The binder, a nanobody, covered a patch of strands and loops on an outer membrane protein beta-barrel domain-containing protein from Bacteroidota. Two separate stretches of the target chain formed this surface, mixing exposed hydrophobic side chains with lysines and acidic residues.

Target sequence: MCLALTSHAQSDTTGKGTTSRDTIRVGNLIIVKNGKFDKEDSNTVHVYHQHHRRNPSNLTTNWFIFDLGFANYNDQTNYSSASAQAFAPGSNKDWFRLRTGKSVDVNIWVFMQRLNMIKHVVNLKYGLGIELNNYRYEENIKFKKNPTEVFMDTINYSKNKLAADYATVPIMLNFNFTPHGRHDFGFSVGASVGYKYSSRQKFKSSVTGKYKTYDDFDMDPWKISYIGELQLGLLSLYGSFTTKSMFQKGLDQRPYTIGLRFGNW

Starting nanobody: EVQLVESGGGLVQPGGSLRLSCAASGFKVDVDLQSWVRQAPGKGLEWIGRIEYNGDRDYNPSLKSLVTISRDNSKNTLYLQMNSLRAEDTATYYCARIGEHSPNSIYWGQGTTVTVSS

The predicted pose of the binder on its target:
Amino acid sequence: MCLALTSHAQSDTTGKGTTSRDTIRVGNLIIVKNGKFDKEDSNTVHVYHQHHRRNPSNLTTNWFIFDLGFANYNDQTNYSSASAQAFAPGSNKDWFRLRTGKSVDVNIWVFMQRLNMIKHVVNLKYGLGIELNNYRYEENIKFKKNPTEVFMDTINYSKNKLAADYATVPIMLNFNFTPHGRHDFGFSVGASVGYKYSSRQKFKSSVTGKYKTYDDFDMDPWKISYIGELQLGLLSLYGSFTTKSMFQKGLDQRPYTIGLRFGNW
Amino acid sequence: EVQLVESGGGLVQPGGSLRLSCAASGFKVDVDLQSWVRQAPGKGLEWIGRIEYNGDRDYNPSLKSLVTISRDNSKNTLYLQMNSLRAEDTATYYCARIGEHSPNSIYWGQGTTVTVSS
Repeated sequence: MCLALTSHAQSDTTGKGTTSRDTIRVGNLIIVKNGKFDKEDSNTVHVYHQHHRRNPSNLTTNWFIFDLGFANYNDQTNYSSASAQAFAPGSNKDWFRLRTGKSVDVNIWVFMQRLNMIKHVVNLKYGLGIELNNYRYEENIKFKKNPTEVFMDTINYSKNKLAADYATVPIMLNFNFTPHGRHDFGFSVGASVGYKYSSRQKFKSSVTGKYKTYDDFDMDPWKISYIGELQLGLLSLYGSFTTKSMFQKGLDQRPYTIGLRFGNW
Repeated sequence: EVQLVESGGGLVQPGGSLRLSCAASGFKVDVDLQSWVRQAPGKGLEWIGRIEYNGDRDYNPSLKSLVTISRDNSKNTLYLQMNSLRAEDTATYYCARIGEHSPNSIYWGQGTTVTVSS
């Protein structure tokens, strides 16, 4: 009997007990199950039922919402500066070009809650999850450790990817144009705060095979972003635009993502 | 100064086994990543396998059943055990260090030649 989770999502929004009362008999009131025969000879419905078009709950929780988006950044680094050249000697903007078709963000939201504020048209949305950011470099750059500095490597890599993982709390105001409908249409705007719990650079080449190096890479452990979503019924568009560089010094590269959100929030 | 010196190569008959050694100096083999690579005459470089500083190993899938990488931290030495050798395993075998704390990512040894011939 799987699916207690599925029943939770469906049953807990009824708001009016169900235990029984209005269900069954057939005879006359079938079932409330509700009949589609609400108006058959009774009345009443009971309850009926209308299938009960339910009143939305003031608080709803959805589990395991997924995002898939393209990762990129706005590189605003002044490569002539002493700070940039100390962090990445000899560098220019071309060193940090991304393979945009292979640079992706995956977000996994463990839960998301929606709290009614005004007639289910204006809601507060918040949650908890992880963001998996992946930046696939075109060039053979490598971050060395202790101290962190970026160099152009002599090895020709077929895969060169910087990956950073964040534990993230998003908070948004949601404007739902269909508060009583089956599918949500609306938009949300807000902010998120993420804390980096892992970062590594992943390599593949014919002389080293696959390997990875774990380090902080002088990345800012805090990722603070403006976020938004556009709800289009069965799926949503989402965007995330980080307010500052992902590096604490040297480089000014500000991440952004645009993608698809799968699941009900 | 980082140095890697391979030894143990030579002539071996098909089906035989051979253990190559790579003596390291200027760094500790349990601090950096180490790799074995070979180059057959007239061919490009072929990655054999890697041992990480924590001891985890990864091998080229086409060679995985034939080779084993190990190390002896007290002797600062990396080993490559090769079994069931065939003529196509004739090559110069190199060990390499992949550095994480210096601008040079890779240091090569001079190589040791293995010839598999009847």

Residues are numbered sequentially along each chain, not by an antibody scheme. At the start, binder V37, L45, W47 and W108 gathered around target V207, while binder R50 hydrogen-bonded to the backbone of target T208 and K210. CDR3 reached across to the other stretch, from target K142 to I155. All structures and binding outcomes here were predicted by computer, not measured. Each candidate was made from the best design so far, called the template.

## Candidate 1

S102Y/S105T was predicted to be severely damaging. In the template's CDR3, S102 grazed target K144, and S105 hydrogen-bonded to target K142 and D153. The candidate could not be placed reliably on the target, so neither replacement could be singled out.

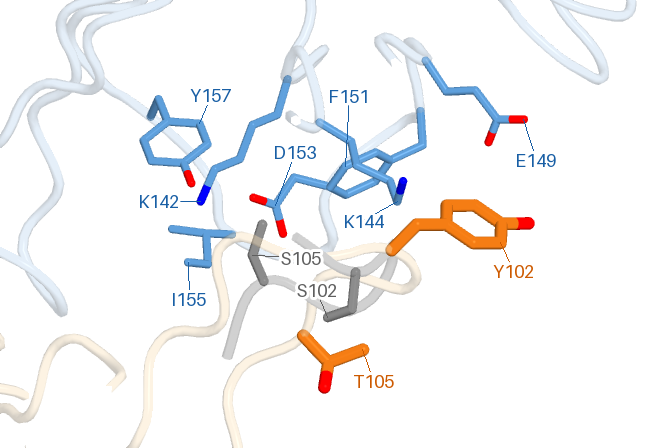
S105T and S102Y near target K142, K144, F151 and D153, with old side chains gray, new ones orange and target residues blue. Throughout, dashed lines are the polar contacts of just the one model drawn; the text follows the consensus of the predictions, so the two can differ.

## Candidate 2

With R50G/G99K/P103I, the modelled interface deteriorated sharply. No dependable pose emerged. Glycine removed the side chain through which R50 had bonded to the target backbone, a plausible cost, but G99 had also bonded to target K142 and P103 had rested on target F151.

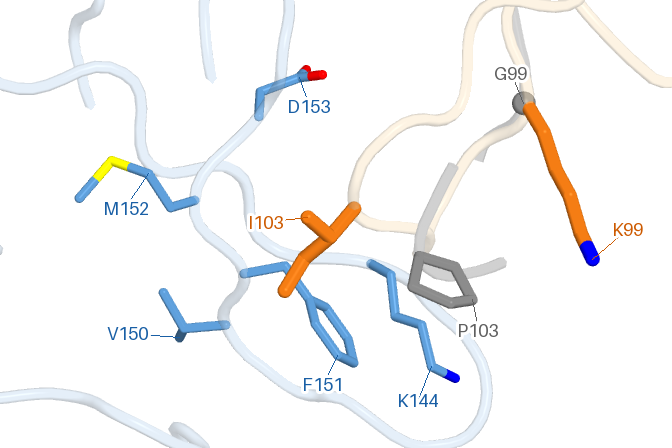
P103I and G99K laid onto the template's pose, near target K144, F151 and D153.

## Candidate 3

G99R/N104P/S105T was predicted to bind far more weakly. G99 and S105 had both bonded to target K142, whereas N104 had no stable partner. Proline may have distorted CDR3, although without a trustworthy pose this remained a guess.

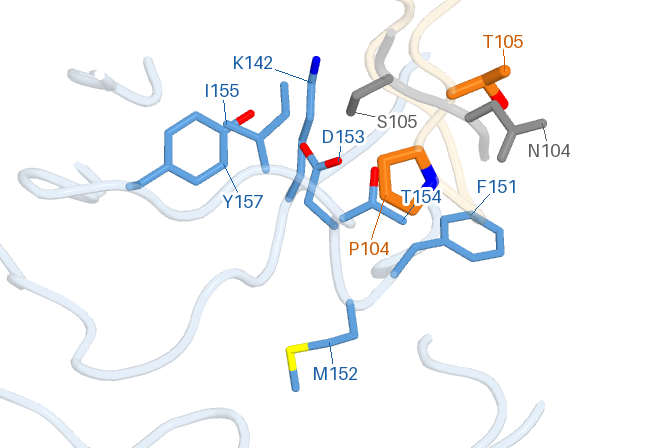
S105T and N104P laid onto the template's pose, near target K142, D153, T154 and I155.

## Candidate 4

H101T/S102K/N104T was predicted to bind more tightly and became the template. Where S102 had only brushed the target, K102 lay against target E149 and F151, forming a salt bridge with E149. T104, unlike the asparagine before it, made backbone hydrogen bonds to target D153 and T154, a further bond to D153, and contact with I155. T101 gave up the histidine's packing on target K145 and N146.

The pose shifted: binder P103 gained target D153 and T154, and binder W47 gained packing on S206, while binder L45, I98 and G99 each lost a contact. The new interactions at 102 and 104 probably outweighed the losses, though no replacement was tested alone.

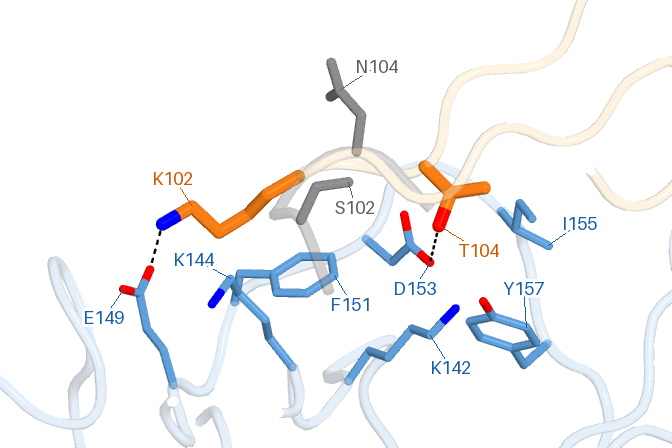
N104T and S102K beside target E149, F151, D153 and I155.

## Candidate 5

The modelled interface deteriorated greatly under L33Y/S35Y/I98E. L33 had touched target Y211, S35 had bonded to the backbone of target V207, and I98 had covered V207 and T208. No reliable pose was found; crowding by two tyrosines and a charge beside the hydrophobic valine were both possible causes.

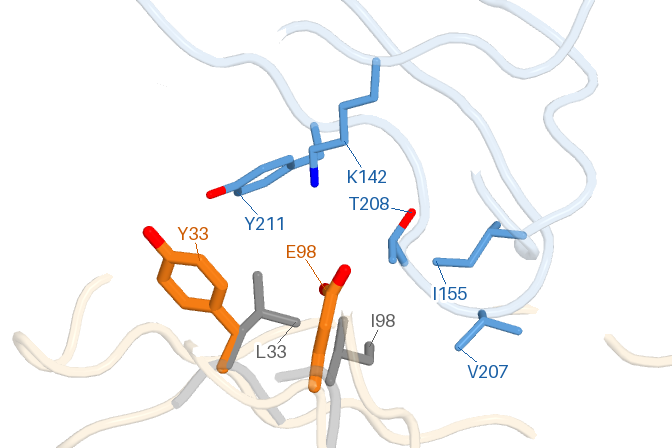
I98E and L33Y laid onto the template's pose, near target V207, T208 and Y211.

## Candidate 6

R50W/K102M was predicted to be damaging. W50 kept the bond to the backbone of target K210 and the contact with Y211, but lost the bond to T208. M102 still lay on target E149 and F151 and added K144, yet had no charge for a salt bridge. Either polar loss could have contributed.

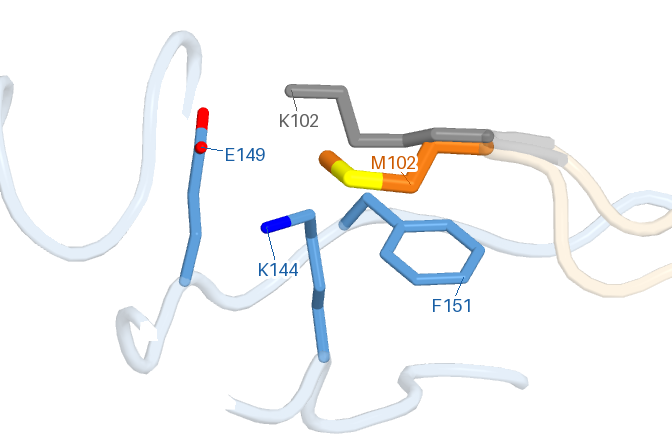
K102M beside target K144, E149 and F151.

## Candidate 7

Much weaker binding was predicted for E52D/K102G/I106R. E52 had made no lasting contact. Glycine, however, removed the side chain that paired with target E149, and arginine put a charge where I106 had met target I155 and V207. These two seemed the likelier causes, but the candidate's placement was too uncertain to tell.

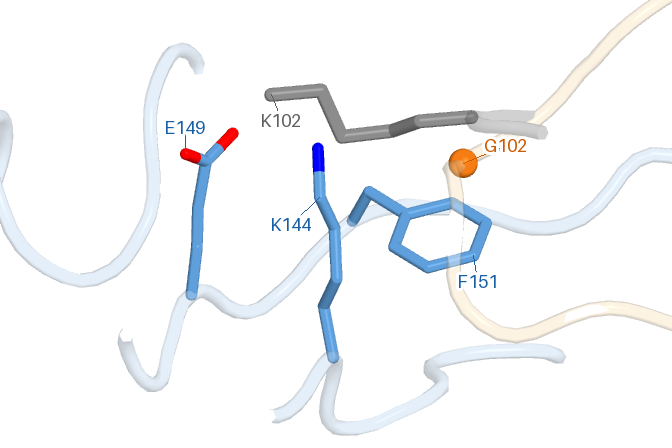
K102G beside target K144, E149 and F151.

## Candidate 8

With Q34M/E100F the modelled interface improved, and both replacements were carried forward. E100 had scarcely reached target Y211, whereas F100 packed against it, as one aromatic ring readily does with another. Position 34 had no steady contact before or after, making F100 the more evident explanation without excluding an indirect effect of M34.

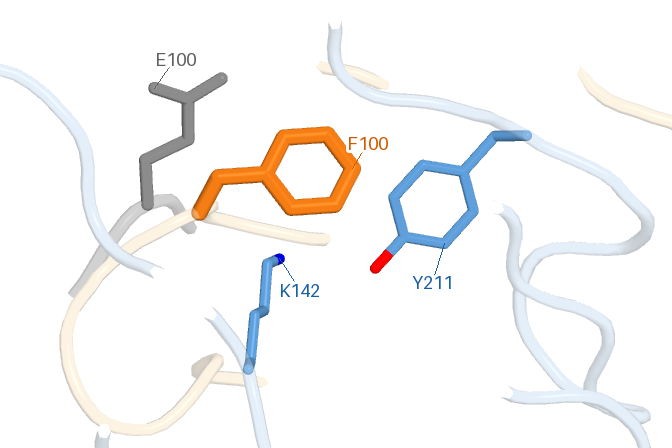
E100F beside target K142 and Y211.

## Candidate 9

D58Y/I106L was predicted to be tolerated, with no clear gain, so the template stayed. Position 58 lost a glancing contact with target K210. L106 held on to target V207 but not I155, and binder P103 lost its packing on target D153. A similar hydrophobic side chain apparently sufficed at 106.

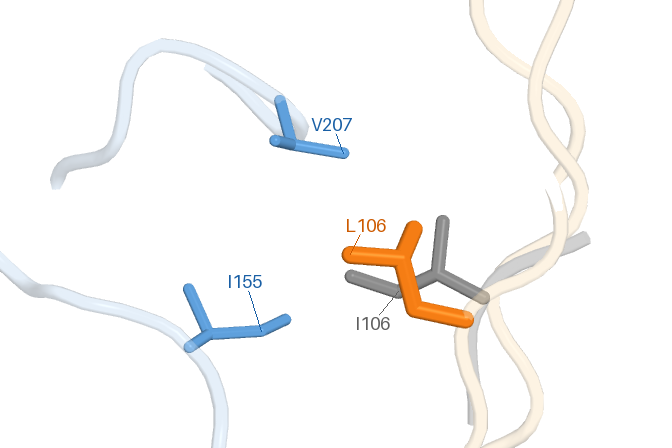
I106L beside target I155 and V207.

## Candidate 10

V29I/Y53T/S105T left the modelled interface essentially unchanged and was not kept. None of these positions engaged the target steadily, before or after. S105T had appeared in two heavily damaged candidates, but their template had used S105 for hydrogen bonds and this one did not, so its earlier role remained open.

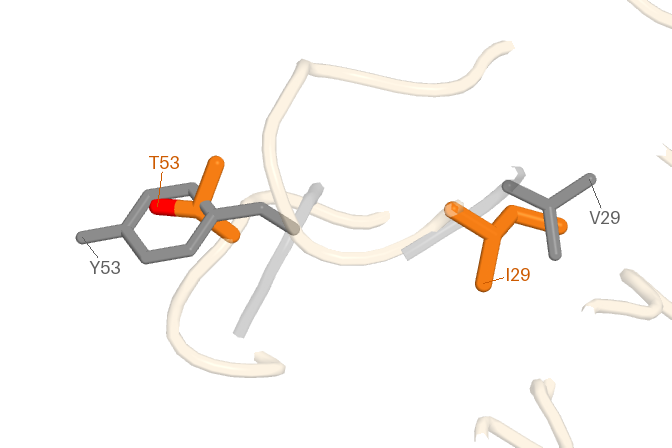
V29I and Y53T, with no target residue close enough to draw.

## Candidate 11

D58G/F100E/T104P was predicted to be highly damaging. E100 gave up the ring contact with target Y211. P104 merely skimmed target T154, losing the threonine's hydrogen bonds and its contact with I155; proline has neither a backbone NH nor a hydroxyl to donate. Nearby, binder K102 and P103 lost some packing, suggesting that CDR3 had loosened. G58 shed only a faint contact, and gains by binder L33, W47 and R50 did not compensate.

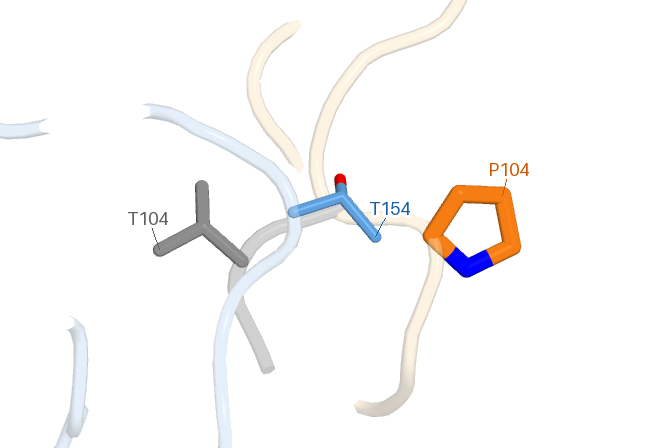
T104P beside target T154, with the template laid onto the candidate's pose.

## Candidate 12

V31S/Y53T/G99R was predicted to be advantageous and became the template. None of the three positions had a persistent target contact in either design, so the contacts did not explain the gain. The result did show that R99, also present in candidate 3, could be accommodated in this setting.

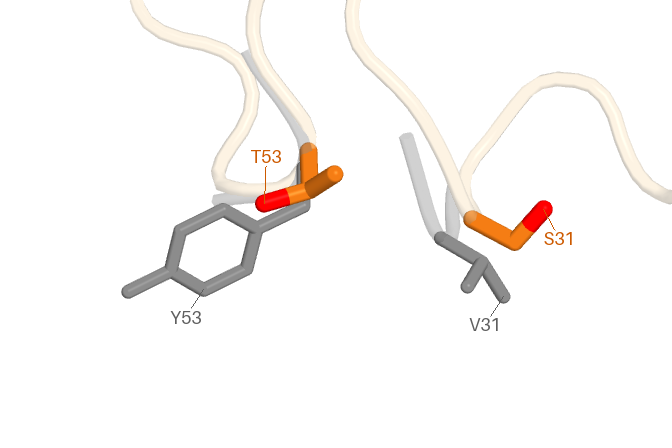
V31S and Y53T, with no target residue near enough to show.

## Candidate 13

I98Y/K102H was predicted to bind more weakly. Y98 preserved the packing on target V207 and T208 and bonded to the V207 backbone, but binder S35 lost its own bond there and binder W47 lost packing on target S206. H102 touched target K144 and F151 without reaching E149. Histidine, shorter and mostly neutral, was probably a poor substitute for lysine, though the bulkier Y98 may have shared the blame.

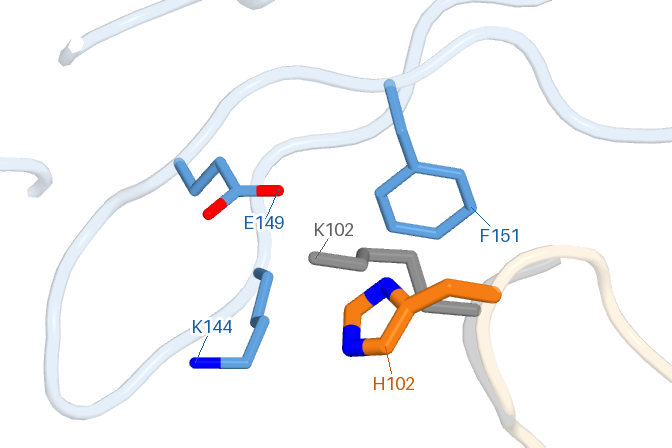
K102H beside target K144, E149 and F151.

## Candidate 14

The modelled interface deteriorated with R50K/F100N/K102M. K50 retained both bonds to the target backbone. N100 exchanged packing on target Y211 for a hydrogen bond to K142, and M102 again lacked the salt bridge to target E149. The contacts therefore pointed to positions 100 and 102 more than to 50.

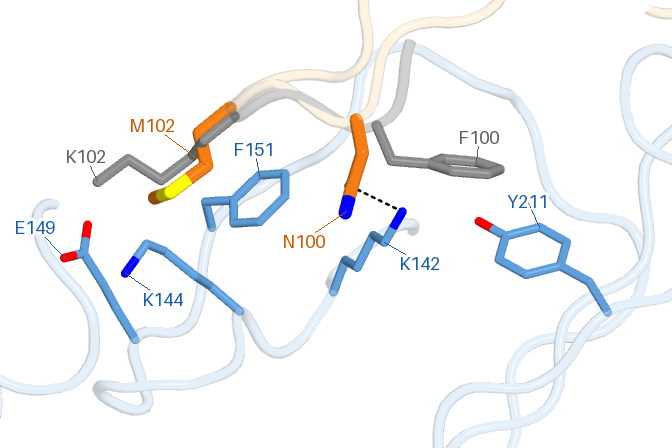
K102M and F100N near target K142, E149, F151 and Y211.

## Candidate 15

For R50W/I98V/P103F, the prediction was far weaker binding. W50 kept both backbone bonds this time, but the smaller V98 lost target V207, and F103 only grazed the surface from target F151 to T154 where proline had fitted. Binder K102 lost its salt bridge and binder W47 its bond to target T208, despite new contacts by binder L33 and T104. The damage seemed to spread across both target stretches.

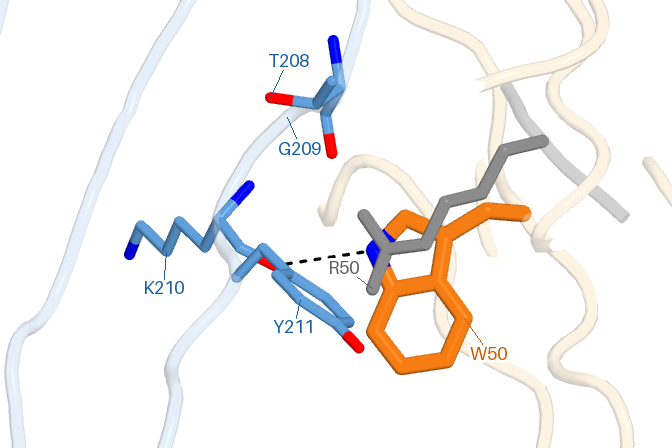
R50W beside target T208, G209, K210 and Y211.

## The resulting design

Candidate 12 was the best overall. It carried V31S/Q34M/Y53T/G99R/E100F/H101T/S102K/N104T, had a confidently modelled interface, and was predicted to bind far more tightly than the starting nanobody.

Final sequence: EVQLVESGGGLVQPGGSLRLSCAASGFKVDSDLMSWVRQAPGKGLEWIGRIETNGDRDYNPSLKSLVTISRDNSKNTLYLQMNSLRAEDTATYYCARIRFTKPTSIYWGQGTTVTVSS

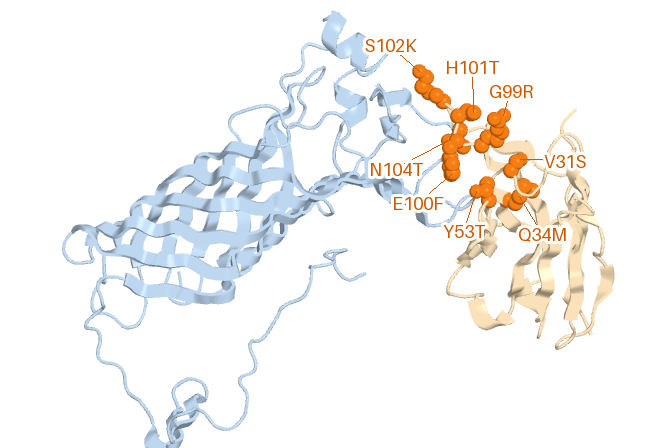
The whole final complex, with the target pale blue, the binder pale orange and side chains that differ from the start as orange spheres.

The predictions favored a hydrophobic surround for target V207, supplied by binder V37, W47, I98, W108 and isoleucine or leucine at 106. Binder S35, W47 and R50 added hydrogen bonds to the target backbone nearby, and an aromatic ring at 100 suited target Y211. The framework contacts were never tested by replacement.

On the other stretch, they favored lysine at 102 for target E149 and F151, compact proline at 103, and hydrogen-bonding threonine at 104 for target D153 and T154. Because replacements always came in groups, the warnings were inferences: avoid removing the positive charge at 102 or the ring at 100, placing proline at 104, enlarging 103, putting glycine or tryptophan at 50, or bringing charge or extra bulk against target V207.